The target was a DMP19 family protein from an unclassified Sulfitobacter.

Target sequence: MPRAIDMLGLPRQGGKPRLAPDYFDRLLTDTDPVDAVAALSAFWQPRIDSRAARFGLSVAEYNVHLILIYTGEIADGGHAQYFVNRGVAYVDDTIAALNAVGLETLGDVLAQAQSILAVAGREFADCDAAADEKLPEVDVVLLRYCRAHKDTLLLPERGLLQG

Starting minibinder sequence: SIEEAIEDLRVLLRQAVRSIVYVDGKINYVELDAKRRGEPPDAAELKVLEDIYDMLFDIYDKINDTIEKLEEML

Structure prediction before any mutation:
Amino acid sequence: MPRAIDMLGLPRQGGKPRLAPDYFDRLLTDTDPVDAVAALSAFWQPRIDSRAARFGLSVAEYNVHLILIYTGEIADGGHAQYFVNRGVAYVDDTIAALNAVGLETLGDVLAQAQSILAVAGREFADCDAAADEKLPEVDVVLLRYCRAHKDTLLLPERGLLQG
Amino acid sequence: SIEEAIEDLRVLLRQAVRSIVYVDGKINYVELDAKRRGEPPDAAELKVLEDIYDMLFDIYDKINDTIEKLEEML
Repeated sequence: MPRAIDMLGLPRQGGKPRLAPDYFDRLLTDTDPVDAVAALSAFWQPRIDSRAARFGLSVAEYNVHLILIYTGEIADGGHAQYFVNRGVAYVDDTIAALNAVGLETLGDVLAQAQSILAVAGREFADCDAAADEKLPEVDVVLLRYCRAHKDTLLLPERGLLQG
Repeated sequence: SIEEAIEDLRVLLRQAVRSIVYVDGKINYVELDAKRRGEPPDAAELKVLEDIYDMLFDIYDKINDTIEKLEEML
């Protein structure tokens, strides 16, 4: 699978290289899923940094953003870390996002982990194991979802900065 | 080893690309936000972002050139 780094445009007439005019199209169709999702996330990050994620992103972009937060926390420190770092304010939205993109097993795992928050002891080992088993599939599923919703992604218009 | 130096530089190259994509996203947001408000984008802000974008591509080029020279030693 080509990496996102492999898609920079060639220098033009002594000018500086730029992202290829079809860079984002190729991210969606012809790029390693891990690299592609990372690049899309990097592209969306300024809107997240500048505004509430929901206000600055389309529904499809917001769903991907919520899932990446969840899977990143799970990969780093499991459900306990996710709830400590992120609280519960977006859990229902994240479950809905997981179901919407086709990661229903992870949606069920997060729903189960949410119910565990109400229980003394708060043991997440089984949820963590179940989520870890599905983490390798996430970027492939997310990229397929982005491809299917390409028209709703707020990607750059072709123009001046792309050459 | 020369091979290890090349791999380290390839990691830096990937980070440079992610930074380029972030700045491209910032330019896109500035343009989208201005369009949403029915106004032209802030030209001074875009100029600064375009300069940063160009600087990041210069960094990419230098890292890539260094990799190519190291590869010639193999």

Nothing was measured: all structures were computed, and every statement about binding is a prediction drawn from them.

The first variant put tyrosine in place of the binder's Val21 and Leu32, and lysine in place of Tyr60. Val21 had rested against target Tyr23, Ala42 and Phe43, Leu32 had grazed target Leu154, and Tyr60 had touched target Leu8. Against the starting design, predicted binding was judged far worse, and the start remained the running best. No reliable complex emerged. A ring may have crowded the site that held valine, although no swap was isolated.

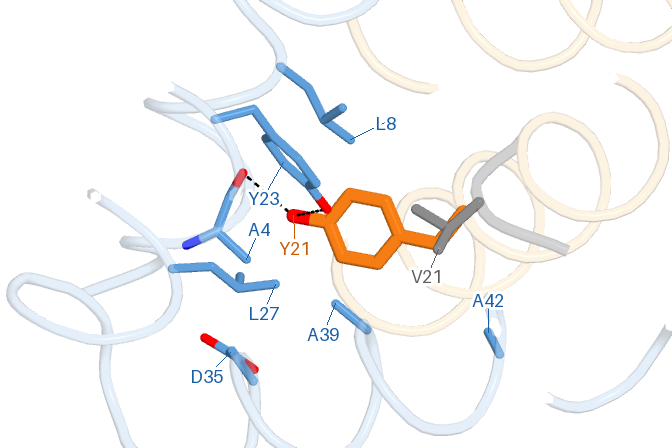
Tyrosine in place of Val21 is shown near target Tyr23, Ala39 and Ala42, with the old side chain gray, the new one orange and target residues blue. Throughout, dashed lines are the polar contacts of just the one model drawn; only those that persist from model to model count as bonds in the text.

Phenylalanine was put in place of binder Arg18, tryptophan in place of Tyr53 and valine in place of Tyr60. The old residues had, respectively, brushed target Ala38 and Ala42, leaned on target Arg18 and touched target Leu8. Versus the running best, this variant was predicted to be the stronger binder, and all three swaps were carried forward. Phe18 settled on target Ala38 and Ala39, while Val60 kept the Leu8 contact. Trp53 covered target Pro17, Arg18 and Leu19 and hydrogen-bonded to the Pro17 backbone. Binder Arg14 gained a salt bridge to target Asp35. Better nonpolar coverage plausibly contributed to the gain.

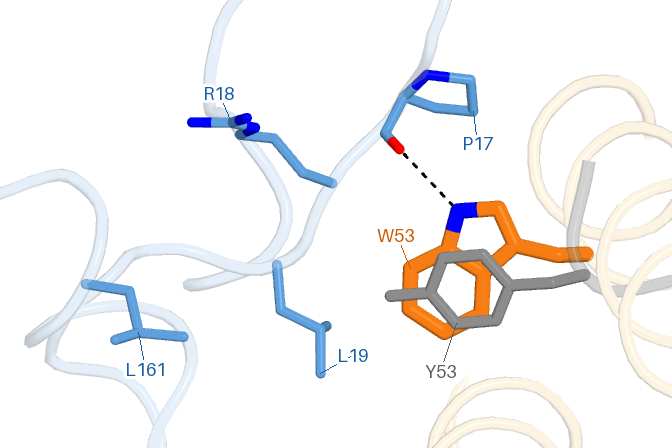
Tryptophan in place of Tyr53 is shown with target Pro17, Arg18 and Leu19.

Alanine went in place of binder Asp24, aspartate in place of Asn28 and methionine in place of Asp61. Asp24 had touched target Leu19 and Phe43, Asn28 had also met Phe43, and Asp61 had formed a salt bridge with target Arg12. With these swaps applied, modelled binding was roughly maintained, and the running best stood. The binder shifted, with Ala24 still on Leu19, Asp28 still on Phe43 and Met61 against target Ile5. New contacts may have offset the lost salt bridge.

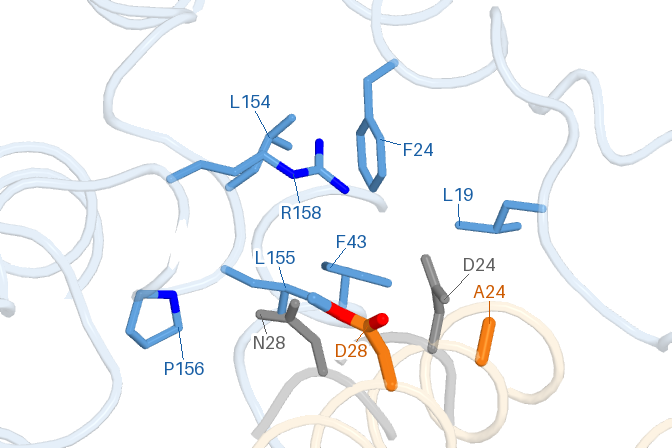
Alanine in place of Asp24 and aspartate in place of Asn28 are shown near target Leu19 and Phe43.

A variant carried alanine in place of binder Gly25, which had skimmed target Phe43 and Pro46, and tyrosine in place of Phe57, which had lain against target Leu8, Pro17 and Arg18. The swaps rendered the binder less potent in the prediction and were dropped. Ala25 pressed on Phe43 and Pro46, while Tyr57 moved to target Leu10 and Arg12. The binder shifted, and its Asn28 left Phe43. The added methyl or hydroxyl may have disturbed a close fit.

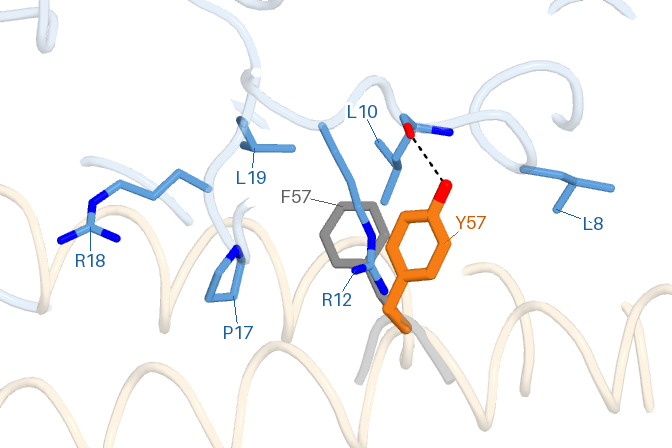
Tyrosine in place of Phe57 is shown among target Leu8, Leu10, Arg12 and Pro17.

Phenylalanine was introduced in place of binder Ile20, tryptophan in place of Val21 and leucine in place of Arg36. Ile20 had grazed target Leu8 and Leu19, Val21 had nestled among target Tyr23, Phe24, Ala39, Ala42 and Phe43, and Arg36 had lacked a stable partner. One would expect this variant to bind far more weakly than the running best, and it was discarded. Its position on the target could not be modelled reliably. Neighboring rings probably demanded more room than the site offered.

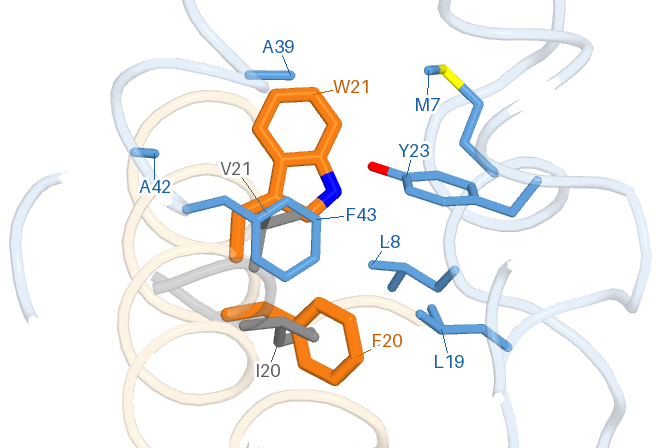
Tryptophan in place of Val21 and phenylalanine in place of Ile20 are shown near target Leu19, Tyr23 and Phe43.

Glutamate stood in place of both binder Arg10, which had made no lasting target contact, and Asp24, which had touched target Leu19 and Phe43. The computed bond with the target was weaker than in the running best, so neither swap was kept. Glu10 formed a salt bridge with target Arg3, and Glu24 additionally reached target Pro156. Binder Val17 lost target Ile5, but the contacts did not clearly explain the decline.

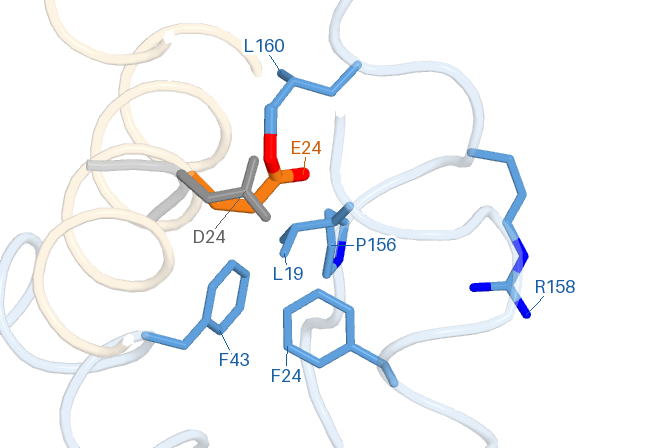
Glutamate in place of Asp24 is shown with target Leu19, Phe43 and Pro156.

Another variant had glutamate in place of binder Arg14, arginine in place of Lys26 and phenylalanine in place of Tyr29. Arg14 had paired with target Asp35, and Lys26 had touched target Pro46. Tyr29 had lain along target Arg47, Ser50 and Ala53, hydrogen-bonding to Ser50. Its predicted binding was judged far worse, leaving the running best unchanged. Arg26 kept Pro46, while Phe29 lost the hydrogen bond and met target Arg47, Ser50 and Phe55. Glu14 sat near Asp35, and this switch from attraction to repulsion was the likeliest cause.

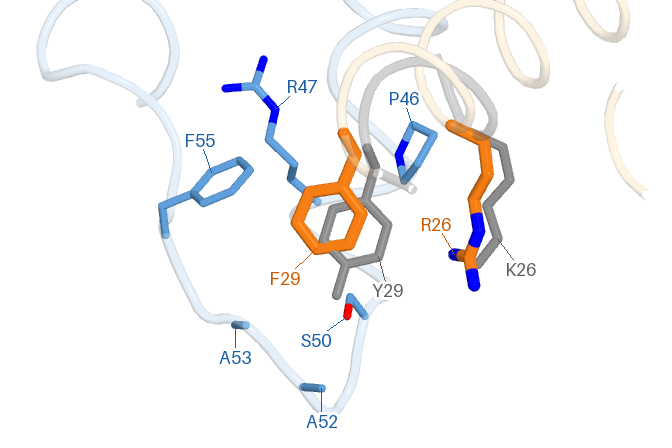
Phenylalanine in place of Tyr29 and arginine in place of Lys26 are shown near target Pro46, Arg47 and Ser50.

Tyrosine was placed on the binder in place of both Arg14, the partner of target Asp35, and Val21, which had occupied the site around target Tyr23, Ala42 and Phe43. Versus the running best, this variant was predicted to be the weaker binder and was set aside. Tyr14 touched target Ala4 and offered Asp35 no salt bridge. Tyr21 hydrogen-bonded to the target's Met7 backbone and reached Leu19 and Leu27, but lost Ala42 and Phe43. The ring apparently could not sit where valine had.

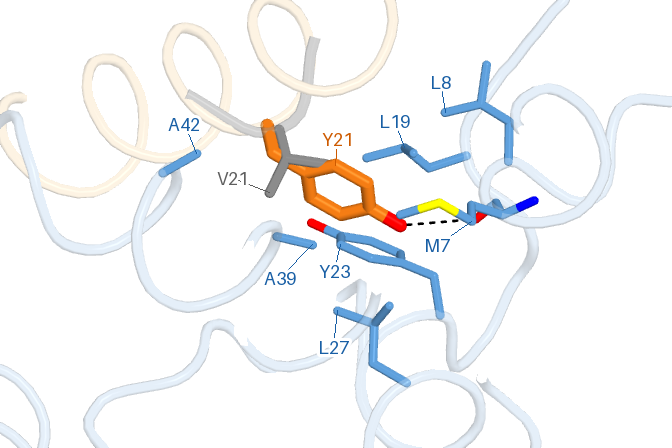
Tyrosine in place of Val21 is shown with target Met7, Leu19, Tyr23 and Leu27.

Tryptophan went in place of binder Leu13 and serine in place of Val17. Both old residues had touched target Ile5, and Val17 had also met Leu8. With these swaps applied, predicted binding was about the same, and the running best was retained. Trp13 reached target Met1 and Pro2, whereas Ser17 only brushed target Met7. Either the effects cancelled or these contacts near the target's amino terminus mattered little.

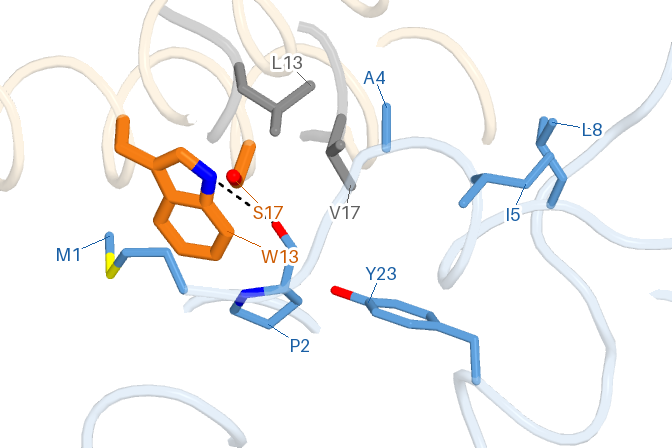
Serine in place of Val17 and tryptophan in place of Leu13 are shown near target Met1, Pro2 and Ile5.

Leucine was put in place of binder Phe18, phenylalanine in place of Tyr29 and tyrosine in place of Trp53. The old residues had covered, respectively, target Ala38 and Ala39, target Arg47, Ser50 and Ala53, and target Pro17 through Leu19. The swaps rendered the binder more potent in the prediction, and this became the running best. Leu18 kept both alanines, Phe29 exchanged Ala53 and the Ser50 hydrogen bond for target Phe55, and Tyr53 touched target Arg18 and hydrogen-bonded to the Leu19 backbone. Leucine may have fitted the alanines more comfortably, though credit could not be assigned. The result also suggested that Phe29 had not driven the earlier loss alongside Glu14.

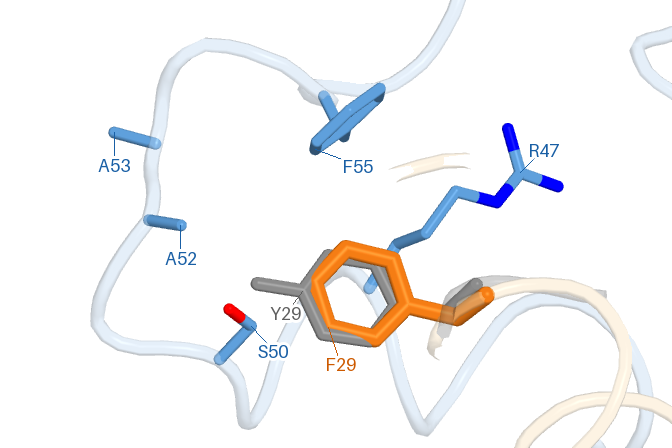
Phenylalanine in place of Tyr29 is shown with target Arg47, Ser50 and Phe55.

A variant carried isoleucine in place of binder Val21, which had contacted target Tyr23, Ala39, Ala42 and Phe43, and aspartate in place of Glu31, which had had no steady partner. One would expect it to bind about as tightly as the running best, which it did not displace. Ile21 kept valine's partners and added target Met7, while Asp31 stayed unengaged. The site seemed to accept a slightly larger branched side chain without rewarding it.

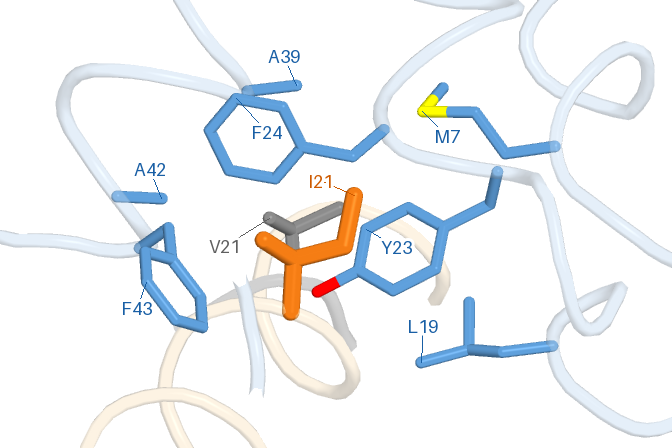
Isoleucine in place of Val21 is shown among target Met7, Tyr23, Ala42 and Phe43.

Tyrosine was introduced in place of binder Arg14 and Gly25, and leucine in place of Tyr22. Arg14 had paired with target Asp35, and Gly25 had skimmed target Phe43 and Pro46. Tyr22 had rested on target Gln45 and Pro46 and hydrogen-bonded to Asp49. The computed bond with the target was far weaker than in the running best, and the swaps were dropped. No dependable pose was found. The swaps removed the groups that had engaged both aspartates and put a ring where there was probably little space.

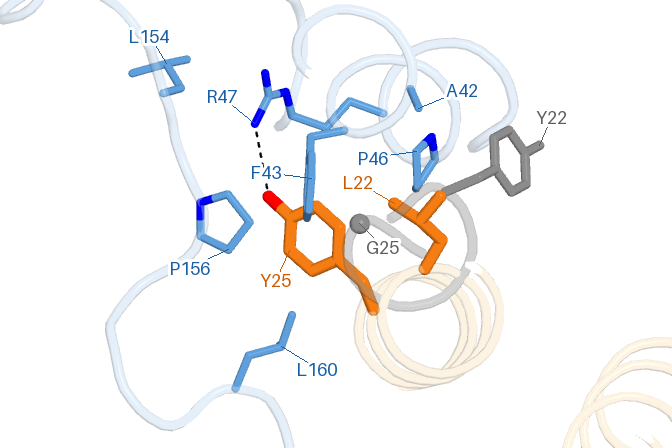
Tyrosine in place of Gly25 and leucine in place of Tyr22 are shown near target Phe43 and Pro46.

Tryptophan went in place of binder Tyr53, and tyrosine in place of Val60. Tyr53 had engaged target Arg18 and the Leu19 backbone, while Val60 had only grazed target Ile5 and Leu8. Predicted binding was judged better, and the variant became the running best. In a shifted pose, Trp53 spanned target Arg12, Pro17, Arg18 and Leu19, and Tyr60 met target Leu10. Binder Val17 also reached Leu10, and binder Asp24 hydrogen-bonded to the Leu19 backbone. The larger rings plausibly covered this target loop more fully.

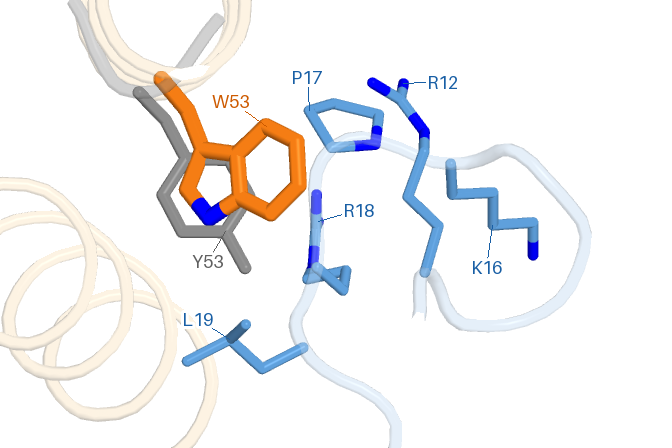
Tryptophan in place of Tyr53 is shown with target Arg12, Pro17, Arg18 and Leu19.

Another variant had tyrosine in place of binder Val21, phenylalanine in place of Asp24 and valine in place of Phe57. Val21 had sat between target Tyr23 and Phe43, Asp24 had engaged target Arg18 and Leu19, and Phe57 had covered target Leu10 and Arg12. Versus the running best, it was predicted to be much the weaker binder and was discarded. No trustworthy complex was obtained. Crowding at position 21 was again a suspect, along with the lost Asp24 hydrogen bond and Phe57 ring.

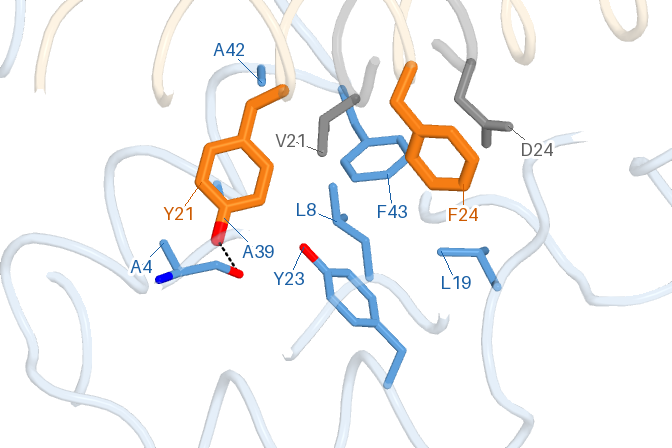
Tyrosine in place of Val21 and phenylalanine in place of Asp24 are shown near target Leu19, Tyr23 and Phe43.

Arginine was put in place of binder Tyr22, which had engaged target Gln45, Pro46 and Asp49, and alanine in place of Ile27, which had leaned on target Arg18. With these swaps applied, modelled binding was greatly reduced, and the running best stood. Arg22 only brushed target Ala42 and Pro46, making no salt bridge to Asp49. The binder shifted, Ala27 met target Leu161, and binder Asp24 lost its backbone hydrogen bond to target Leu19. A flexible charged chain was probably a poor substitute for tyrosine's flat ring and hydroxyl.

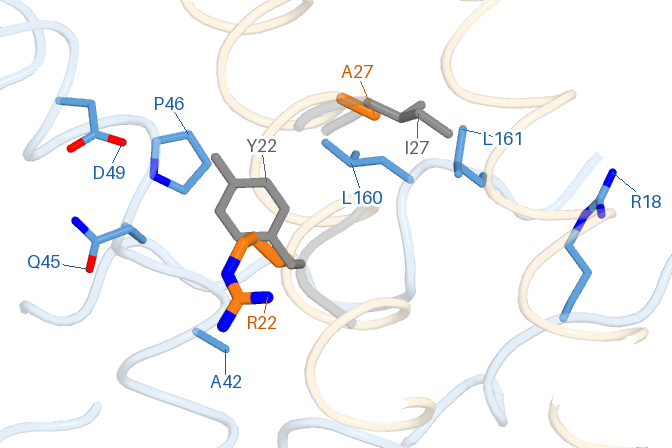
Arginine in place of Tyr22 and alanine in place of Ile27 are shown near target Arg18, Pro46 and Asp49.

Threonine went in place of binder Arg14, which had touched target Ile5 and paired with Asp35, and arginine in place of Tyr60, which had rested on target Leu10. The swaps rendered the binder less potent in the prediction and were not kept. Thr14 touched target Arg3, and Arg60 formed a salt bridge with target Asp6. That new pairing apparently did not make up for losing Asp35 and the nonpolar contacts with Leu10.

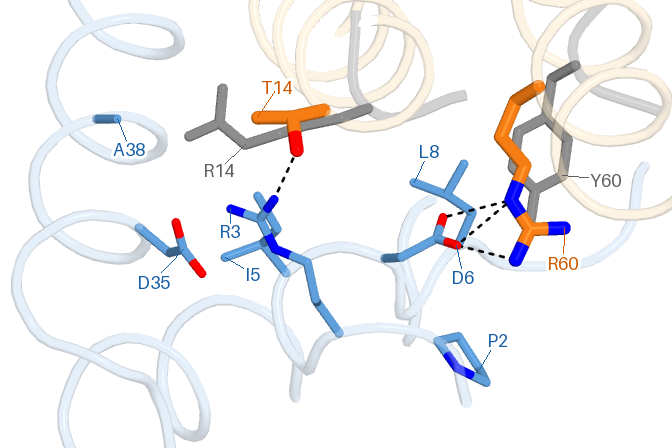
Threonine in place of Arg14 and arginine in place of Tyr60 are shown near target Arg3, Asp6 and Asp35.

A variant carried arginine in place of binder Leu18, tyrosine in place of Trp53 and valine in place of Tyr60. Leu18 had contacted target Ile5, Ala38 and Ala39, Trp53 had spanned target Arg12 and Pro17 through Leu19, and Tyr60 had touched target Leu10. One would expect it to bind far more weakly than the running best, and it was discarded. In a shifted pose, Tyr53 returned to target Arg18 and Leu19, and Val60 to target Ile5 and Leu8. Binder Arg18 paired with target Asp35, which binder Arg14 lost. Tyr53 and Val60 had both served in an earlier running best, so the charged residue beside the alanines probably added to the cost of undoing the aromatic swaps.

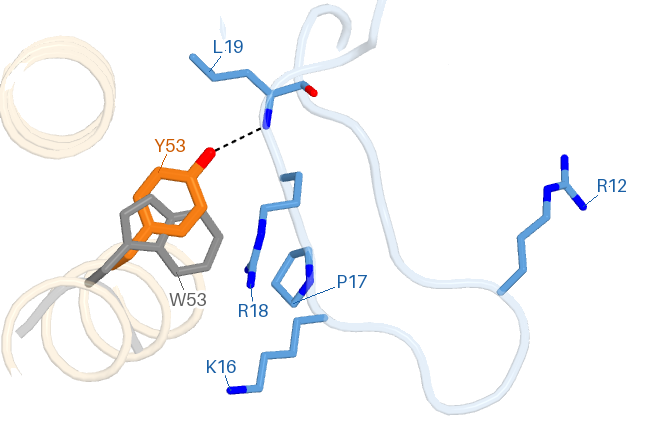
Tyrosine in place of Trp53 is shown with target Arg12, Pro17, Arg18 and Leu19.

The overall best design was predicted to bind far better than the start, with a confidently modelled interface. It carried leucine in place of Arg18, phenylalanine in place of Tyr29 and tryptophan in place of Tyr53.

Final minibinder sequence: SIEEAIEDLRVLLRQAVLSIVYVDGKINFVELDAKRRGEPPDAAELKVLEDIWDMLFDIYDKINDTIEKLEEML

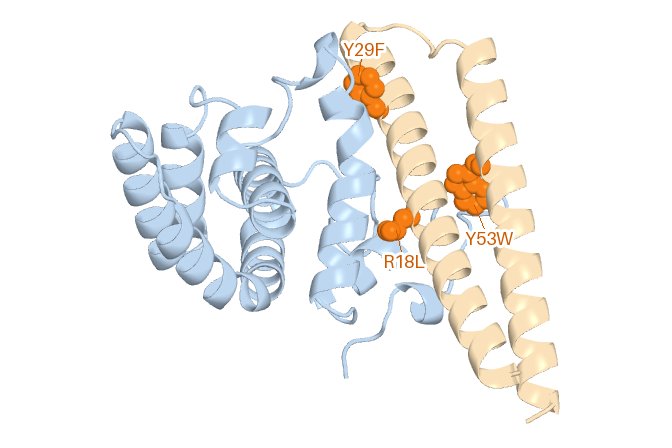
The whole final complex is shown with the target pale blue, the binder pale orange and side chains that differ from the start as orange spheres.

Although swaps were always tested in groups, the predictions favored a consistent pattern. On the binder's first helix, they favored arginine at 14 for target Asp35, leucine at 18 against target Ala38 and Ala39, and valine or isoleucine at 21 between target Tyr23 and Phe43. They also favored tyrosine at 22 for target Pro46 and Asp49, glycine at 25, and an aromatic ring at 29 along target Arg47 and Ser50. On the second helix, they favored Trp53, Phe57 and Tyr60 over the target loop from Leu10 to Leu19. They disfavored variants that put rings at 21, enlarged Gly25, replaced Arg14 or Tyr22, or placed a positive charge at 18 or 60, and an added salt bridge was no guarantee of better predicted binding.